Designing a Minibinder for a Rhodanese-like Domain-containing Protein

The target is a rhodanese-like domain-containing protein from Jeotgalicoccus.

Target sequence: MDININEINTVLGKDGKVVIDVRETEELKETGFIPGAVHYPLSTFNLDELTLDKSKEYYLVCKSGGRSKRVQDHMLLHGYNANNIEGGMSEYHGVRSYF

Starting binder sequence: MDSAFEKFLREFLEKNAGKMSLKELRDSLLDIFGIVMVIYTSMKVALEASEKSGKLGKEKFEELKKKTEEMKKFYLEFKDYLKKMEEVIRKLNQ

Modelled complex:
């Protein structure tokens, strides 16, 4: 199911659903981030060493949707329920937190 | 003697460094890294499945294993470079 970045509140904070921002830390500082999203930078993302809960639905966010699609592919190969959020922070109009 | 990643990085920077800001270079390299991550993961999954099933001949299995190890090295060197690049950007933002 395709969800646009500006529909993120349909999954954010919902039971059994986790939003992951895969942008690098400095990108979050530059633009702010979605409050309630879990931060896992792409450069450090390693499912061989992660013990993420496979019973959950993951929703992946990046700047424009490309990097998050690659993380989705990676997670699907490891048996996770992973969904890519269309668009990205560059198209996001909702509430942001800042460092 | 350059590794495969070092050769890729030199060529990438020769083409792009005078045309892109540091943050634009980071964004472009992260896009490429995402693709590399999926390639490596796919090769690793294929190698594990082949080992379990035994369907590949010995020669093809060893070839896949060798190429997977080469891709792992490329992936890890790329990952390490991105960590260094993030640190440089962090210092510039201070």
């Amino acid at each position: 199911m395709d969800i646009n970045i500006n529909e993120i509140n349909t999954v954010l904070g919902k039971d059994g659903k986790v939003v992951i921002d895969v942008r690098e830390t400095e990108e979050l500082k530059e633009t702010g981030f979605i409050p309630g999203a879990v931060h896992y930078p792409l450069s450090t993302f390693n499912l061989d060493e992660l013990t993420l809960d496979k019973s959950k639905e993951y929703y992946l966010v990046c700047k424009s949707g490309g990097r998050s699609k690659r993380v989705q592919d990676h997670m699907l190969l490891h048996g996770y329920n992973a969904n890519n959020i269309e668009g990205g922070m560059s198209e996001y109009h909702g509430v942001r937190s800042y460092f | 003697m350059d590794s495969a990643f070092e050769k890729f990085l030199r060529e990438f920077l020769e083409k792009n460094a005078g045309k892109m800001s540091l943050k634009e270079l980071r964004d472009s390299l992260l896009d490429i890294f995402g693709i590399v991550m999926v390639i490596y993961t796919s090769m690793k999954v294929a190698l594990e499945a082949s080992e379990k099933s035994g369907k590949l001949g010995k020669e093809k299995f060893e070839e896949l294993k060798k190429k997977t190890e080469e891709m792992k090295k490329f992936y890890l060197e790329f990952k390490d470079y991105l960590k260094k690049m993030e640190e440089v950007i962090r210092k510039l933002n201070q």

Every structure and every outcome described here is computed, not measured.

The starting design is the first incumbent, meaning the best design so far. What happens when Leu30, on the binder's second helix, is cut back by the swap L30A? The candidate is predicted to destabilize the complex strongly, and the incumbent stays. Binder Leu30 packs against target Glu24 and Arg67; with alanine, the model finds no placement it trusts, so no new contacts can be read. Probably the small side chain leaves too little nonpolar surface here.

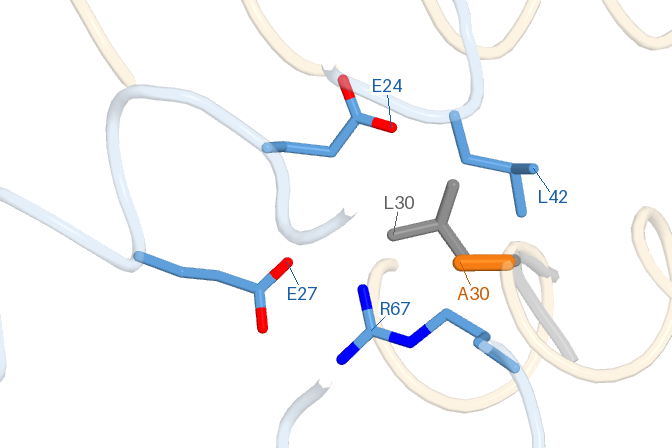
Binder swap L30A, with the old side chain in gray, the new one in orange and target residues Glu24, Glu27, Leu42 and Arg67 in blue. Here and below, any dashes link polar atoms that lie close in one sampled model; only those that persist from model to model count as bonds in the text.

How does the incumbent respond to two swaps on the second helix, D27P and L30M? The pair is predicted to destabilize the complex, so neither is kept. Binder Asp27 forms a salt bridge with target Lys63, and Pro27 makes no lasting contact. Met30 still reaches target Glu24 and Arg67, as Leu30 does. Binder Glu86 also loses its hydrogen bonds to the backbone of target Thr25 and Glu26. Loss of the charge at 27 is a likely contributor, since proline cannot form a salt bridge, but the swaps are not separated.

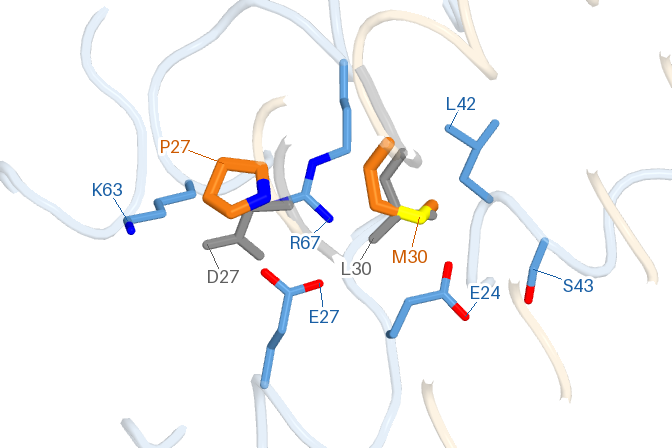
Binder swaps L30M and D27P beside target residues Glu24, Glu27, Leu42, Ser43, Lys63 and Arg67.

Suppose L30M comes instead with K44E, further along the same helix. Is this candidate better than the incumbent? It is much less likely to bind, by the model, and is dropped. In the incumbent, binder Lys44 forms a salt bridge with target Asp48. Glutamate would put a negative charge near that negative residue, a plausible source of repulsion. No reliable pose emerges, however, so the new contacts are unknown and the blame cannot be divided.

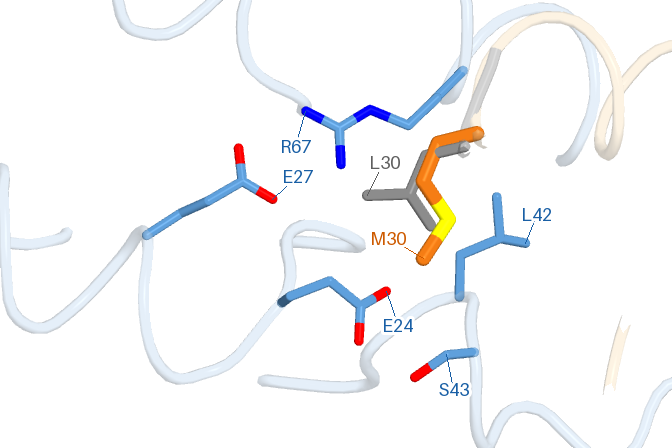
Binder swap L30M beside target residues Glu24, Glu27, Leu42, Ser43 and Arg67.

What if L30A is joined by K79P, on the third helix? The model predicts a strongly destabilized complex, and the incumbent remains. Binder Lys79 packs on target Ser43 and Thr44, while Leu30 covers Glu24 and Arg67. The candidate has no dependable pose to compare. L30A alone was already predicted to be strongly harmful, so this result says little about proline at 79.

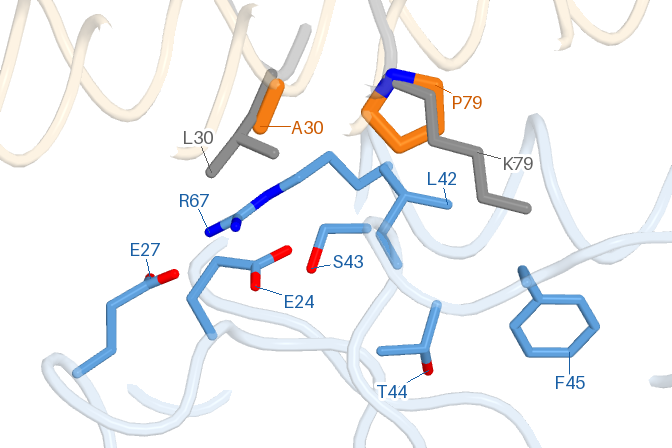
Binder swaps L30A and K79P beside target residues Glu24, Glu27, Leu42, Ser43, Thr44, Phe45 and Arg67.

Near the end of the third helix, does R90K change anything? It is predicted to leave stability about the same, so the incumbent is kept. Arg90 packs on target Glu26, and Lys90 does too. Both side chains are long and positively charged, which probably makes them interchangeable beside this acidic residue. Binder Asn93 also picks up a hydrogen bond to target Glu30, with no clear gain overall.

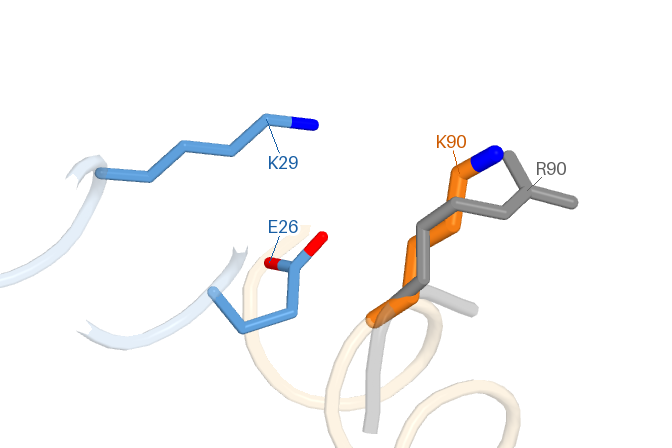
Binder swap R90K beside target residues Glu26 and Lys29.

Now take G34L on the second helix together with N93K on the third. Where does this candidate land? Far below the incumbent: it is predicted to destabilize the complex strongly. Gly34 only grazes target Leu42 and Arg70, whereas Leu34 packs on both and on Arg67. Lys93 packs on target Glu26 but lacks Asn93's hydrogen bond to it. Meanwhile, binder Lys23 and Arg26 lose their contacts with target Glu30 and Glu27. The bulk of leucine may shift the helix, though the pair leaves this unproven.

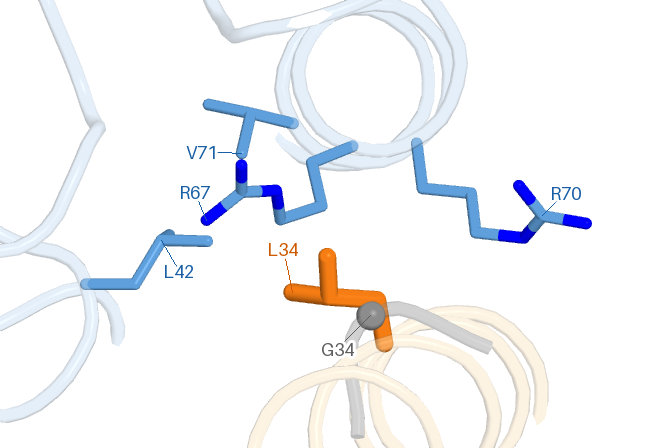
Binder swap G34L beside target residues Leu42, Arg67, Arg70 and Val71.

On the third helix, what does the modest trim L82V do? It is predicted to stabilize the complex, and the candidate becomes the new incumbent. Leu82 merely brushes target Ser43; Val82 packs on both Ser43 and Glu24. Binder Glu86 also gains packing on Glu24, and Asn93 a hydrogen bond to Glu30, while Arg26, Met37 and Thr41 each lose a contact. The different shape of valine may suit this spot better, but contacts shift in both directions and do not fully explain the gain.

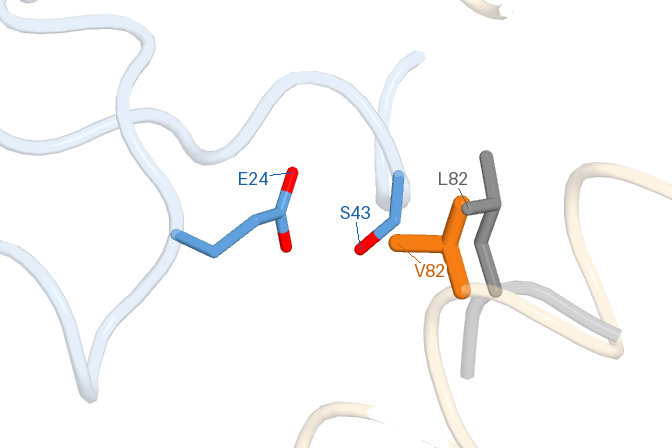
Binder swap L82V beside target residues Glu24 and Ser43.

With Val82 in place, is R90K worth another look? The prediction is again essentially unchanged, and Arg90 stays. Either side chain packs on target Glu26, and Asn93 of the binder adds packing on Glu30. The retained positive charge again offers a simple explanation for the near tie.

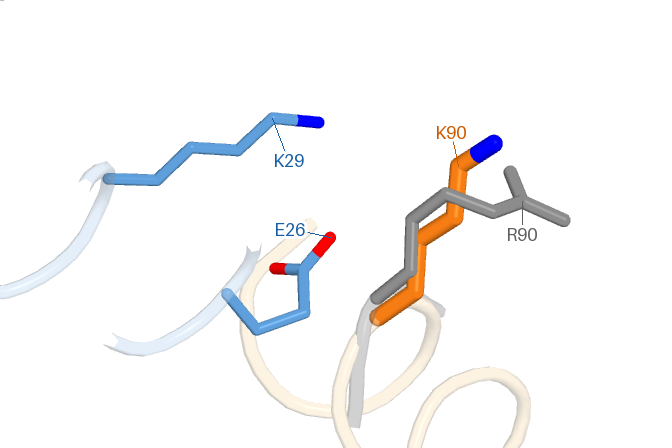
Binder swap R90K, on the design carrying Val82, beside target residues Glu26 and Lys29.

Next come E14K on the first helix and V38Y on the second. Do they help as a pair? Yes: the candidate is more likely to bind, by the model, and both swaps are carried forward. Residue 14 has no lasting target contact before or after. Val38 packs on target Arg70, and Tyr38 packs on Arg70 and Asp73. The larger aromatic side chain plausibly covers more of the target, but E14K was never tested apart from it, so the credit remains shared.

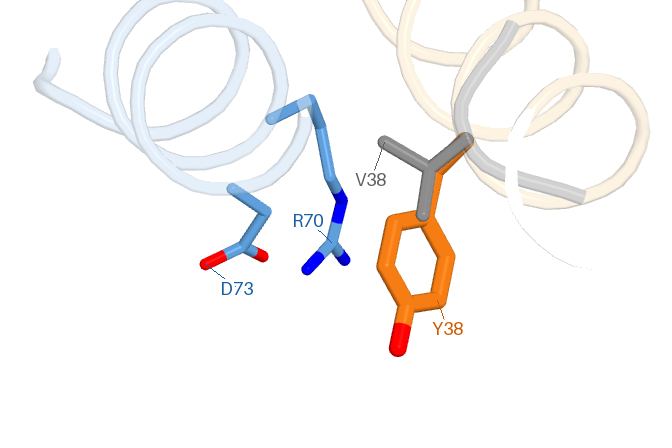
Binder swap V38Y beside target residues Arg70 and Asp73.

Glu86, on the third helix, lies close to the acidic target residues Glu24 and Glu26. Does reversing its charge with E86K improve matters? No; the model predicts strong destabilization, and the incumbent stands. Despite its like-charged neighbor Glu24, Glu86 packs on Glu24 and Glu26 and hydrogen-bonds to the backbone of Thr25 and Glu26. Lys86 keeps none of these contacts. Binder Lys23 also loses its salt bridge with target Glu30. The lost hydrogen bonds probably matter more than any relief of repulsion.

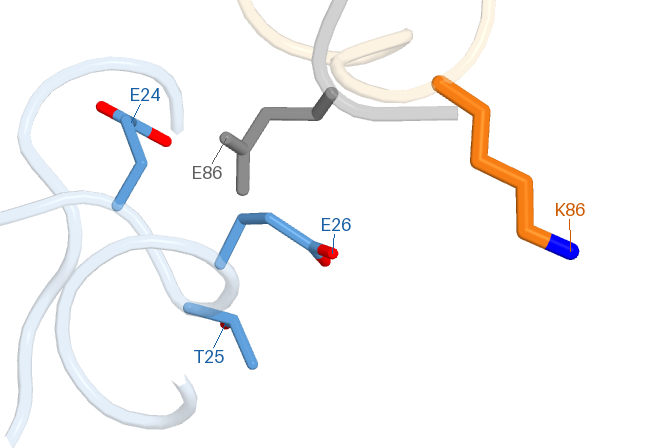
Binder swap E86K beside target residues Glu24, Thr25 and Glu26.

What follows from combining F33L on the second helix with K79E on the third? The candidate is much less likely to bind, by the model, so the incumbent is unchanged. Phe33 packs on target Leu42 and Ser43; Lys79 packs on Ser43 and hydrogen-bonds to the backbone of Phe45. No credible pose shows what replaces them. Leucine lacks the aromatic ring and glutamate reverses the charge, but which change does the harm is unresolved.

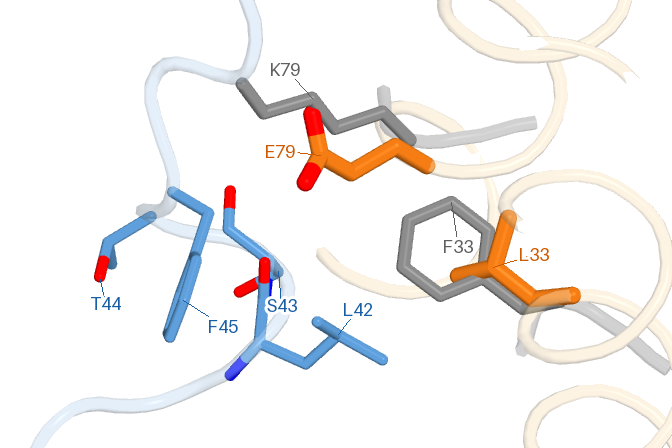
Binder swaps K79E and F33L, laid onto the earlier design's pose, beside target residues Leu42, Ser43, Thr44 and Phe45.

How much depends on Arg26 of the second helix, if R26L replaces it? A great deal, apparently: the complex is predicted to be strongly destabilized, and arginine is retained. Arg26 forms a salt bridge with target Glu30. Leucine has no charge with which to form one, the likeliest reason for the drop. The candidate's own contacts cannot be judged, because its modelled pose is unreliable.

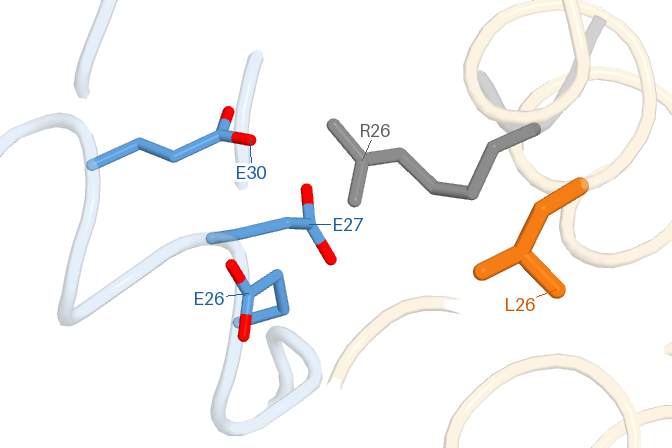
Binder swap R26L beside target residues Glu26, Glu27 and Glu30.

Gly34 can also be changed more gently. What does G34A do? Predicted stability hardly moves, and glycine stays in the incumbent. Gly34 skims target Leu42, Arg67 and Arg70, whereas Ala34 packs on the two arginines. Binder Ile35 gains packing on Arg70, but Leu30 loses Glu27 and Met37 loses Arg70. These gains and losses may simply offset one another.

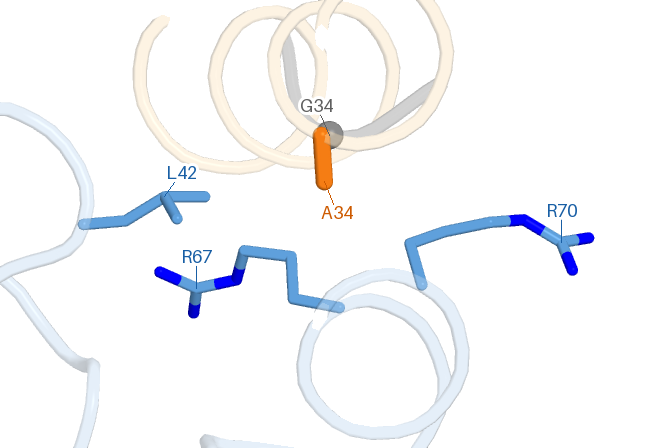
Binder swap G34A beside target residues Leu42, Arg67 and Arg70.

Still on the second helix, how does the pair I39E and T41S fare? It is predicted to stabilize the complex, and both swaps join the incumbent. Residue 39 has no lasting target contact in either form. Ser41 keeps Thr41's packing and hydrogen bond to target His74, as both side chains carry a hydroxyl group. Tyr38 of the binder now packs on His74 as well. That may help, but the contacts do not show which swap earns the gain.

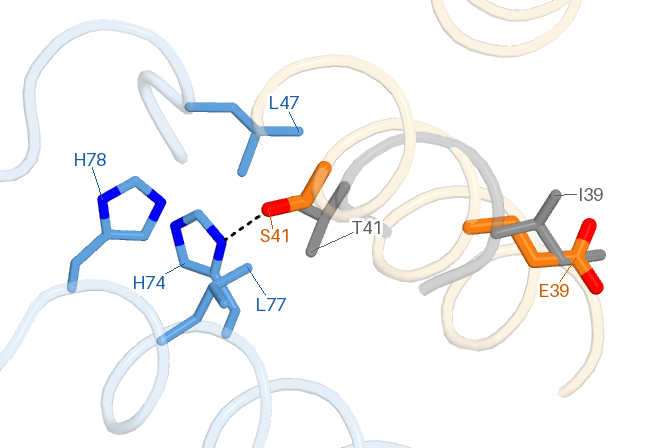
Binder swaps T41S and I39E beside target residues Leu47, His74, Leu77 and His78.

Does the second helix tolerate M37A with Y38H? Not well: the candidate is predicted to destabilize the complex, and the incumbent holds. Met37 packs on target Leu42, Leu47, Arg70, Val71 and His74, while Ala37 only grazes Leu47. His38 keeps Arg70 and Asp73 but loses Tyr38's packing on His74 and Leu77. Both replacements are smaller, so lost coverage is a reasonable explanation, with the two shares unknown.

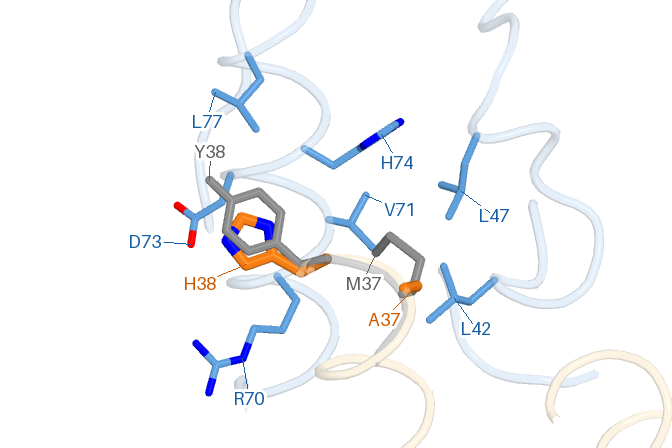
Binder swaps Y38H and M37A beside target residues Leu42, Leu47, Arg70, Val71, Asp73, His74 and Leu77.

What if Tyr38 returns to valine while Ser41 becomes acidic, as Y38V and S41D? The candidate is less likely to bind, by the model, and is set aside. Val38 packs on target Arg70 and Asp73 but not His74 or Leu77. Asp41 actually gains contacts, with hydrogen bonds to His74 and His78 and packing on Leu77. Binder Leu30, Phe33 and Met37 each lose one. Losing the tyrosine's bulk may outweigh the gains at 41, though the swaps were not tried singly.

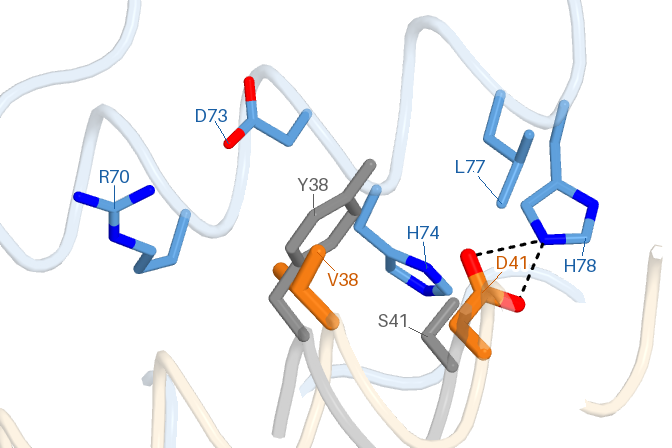
Binder swaps Y38V and S41D beside target residues Arg70, Asp73, His74, Leu77 and His78.

Leu30 lies near a positive target residue, Arg67. Can L30D make use of that? The model says no, predicting strong destabilization, and leucine remains. Leu30 packs on Glu24, Glu27 and Arg67 of the target. Aspartate is smaller and negatively charged, and the two glutamates would probably repel it, whatever Arg67 offers. No trustworthy pose is available to test that reading.

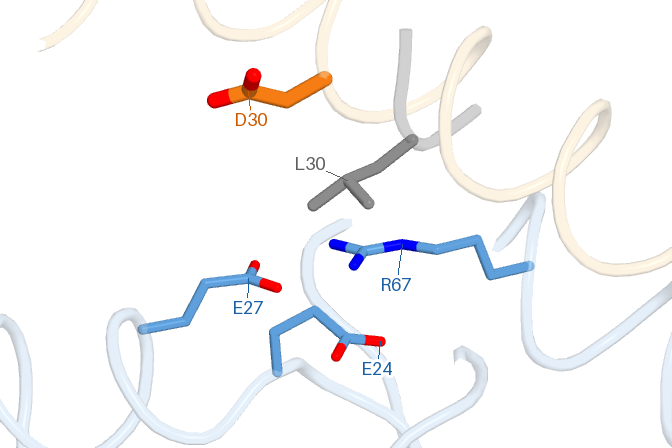
Binder swap L30D beside target residues Glu24, Glu27 and Arg67.

Finally for the second helix, does lengthening an acidic side chain with D27E matter? The prediction is about the same, so Asp27 is kept. Both residues form a salt bridge with target Lys63, and Glu27 packs on it too. The shared negative charge probably explains the tie. Elsewhere, binder Lys23 loses its salt bridge with target Glu30, and Leu30 its packing on Glu24.

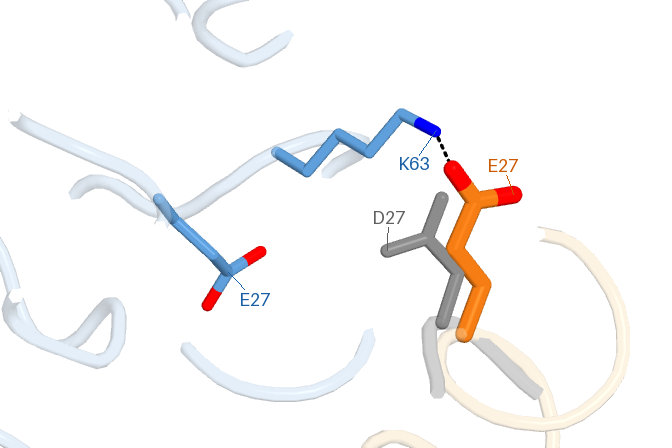
Binder swap D27E beside target residues Glu27 and Lys63.

The overall best is therefore the incumbent carrying L82V, E14K, V38Y, I39E and T41S. It is predicted to be far more likely to bind than the starting design, and its modelled interface is confident.

Final binder sequence: MDSAFEKFLREFLKKNAGKMSLKELRDSLLDIFGIVMYEYSSMKVALEASEKSGKLGKEKFEELKKKTEEMKKFYLEFKDYVKKMEEVIRKLNQ

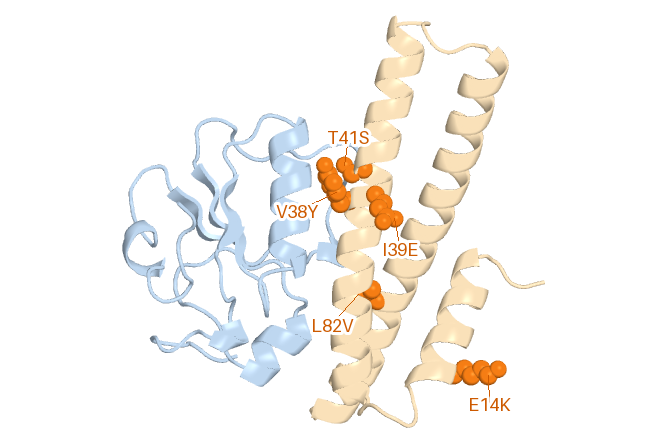
The whole final complex, with the target in pale blue, the binder in pale orange and the side chains that differ from the start as orange spheres.

What does this target want from a binder? The predictions favor a second helix that matches its charges: a positive residue at 26 for target Glu30, and an acidic one at 27 for Lys63, where aspartate and glutamate score alike. At 30 they favor leucine's nonpolar bulk; alanine and aspartate each fail badly alone, while methionine was tried only in losing pairs. Gly34 accepts alanine, but leucine there appeared only in a poor pair. Large side chains at 37 and 38, methionine and tyrosine, are favored with less certainty, because their swaps always came in company. Serine at 41 keeps the contact with His74, though its own benefit is unproven.

On the third helix, the predictions favor valine at 82 and glutamate at 86, whose hydrogen bonds to the target's backbone make lysine a poor replacement despite the acidic surroundings. At 90, arginine and lysine serve equally well beside Glu26. Phe33, Lys44, Lys79 and Asn93 look worth keeping, but no swap at these positions was tested alone. The clearest things to avoid are removing the charge at 26, reversing it at 86, and shrinking or charging residue 30.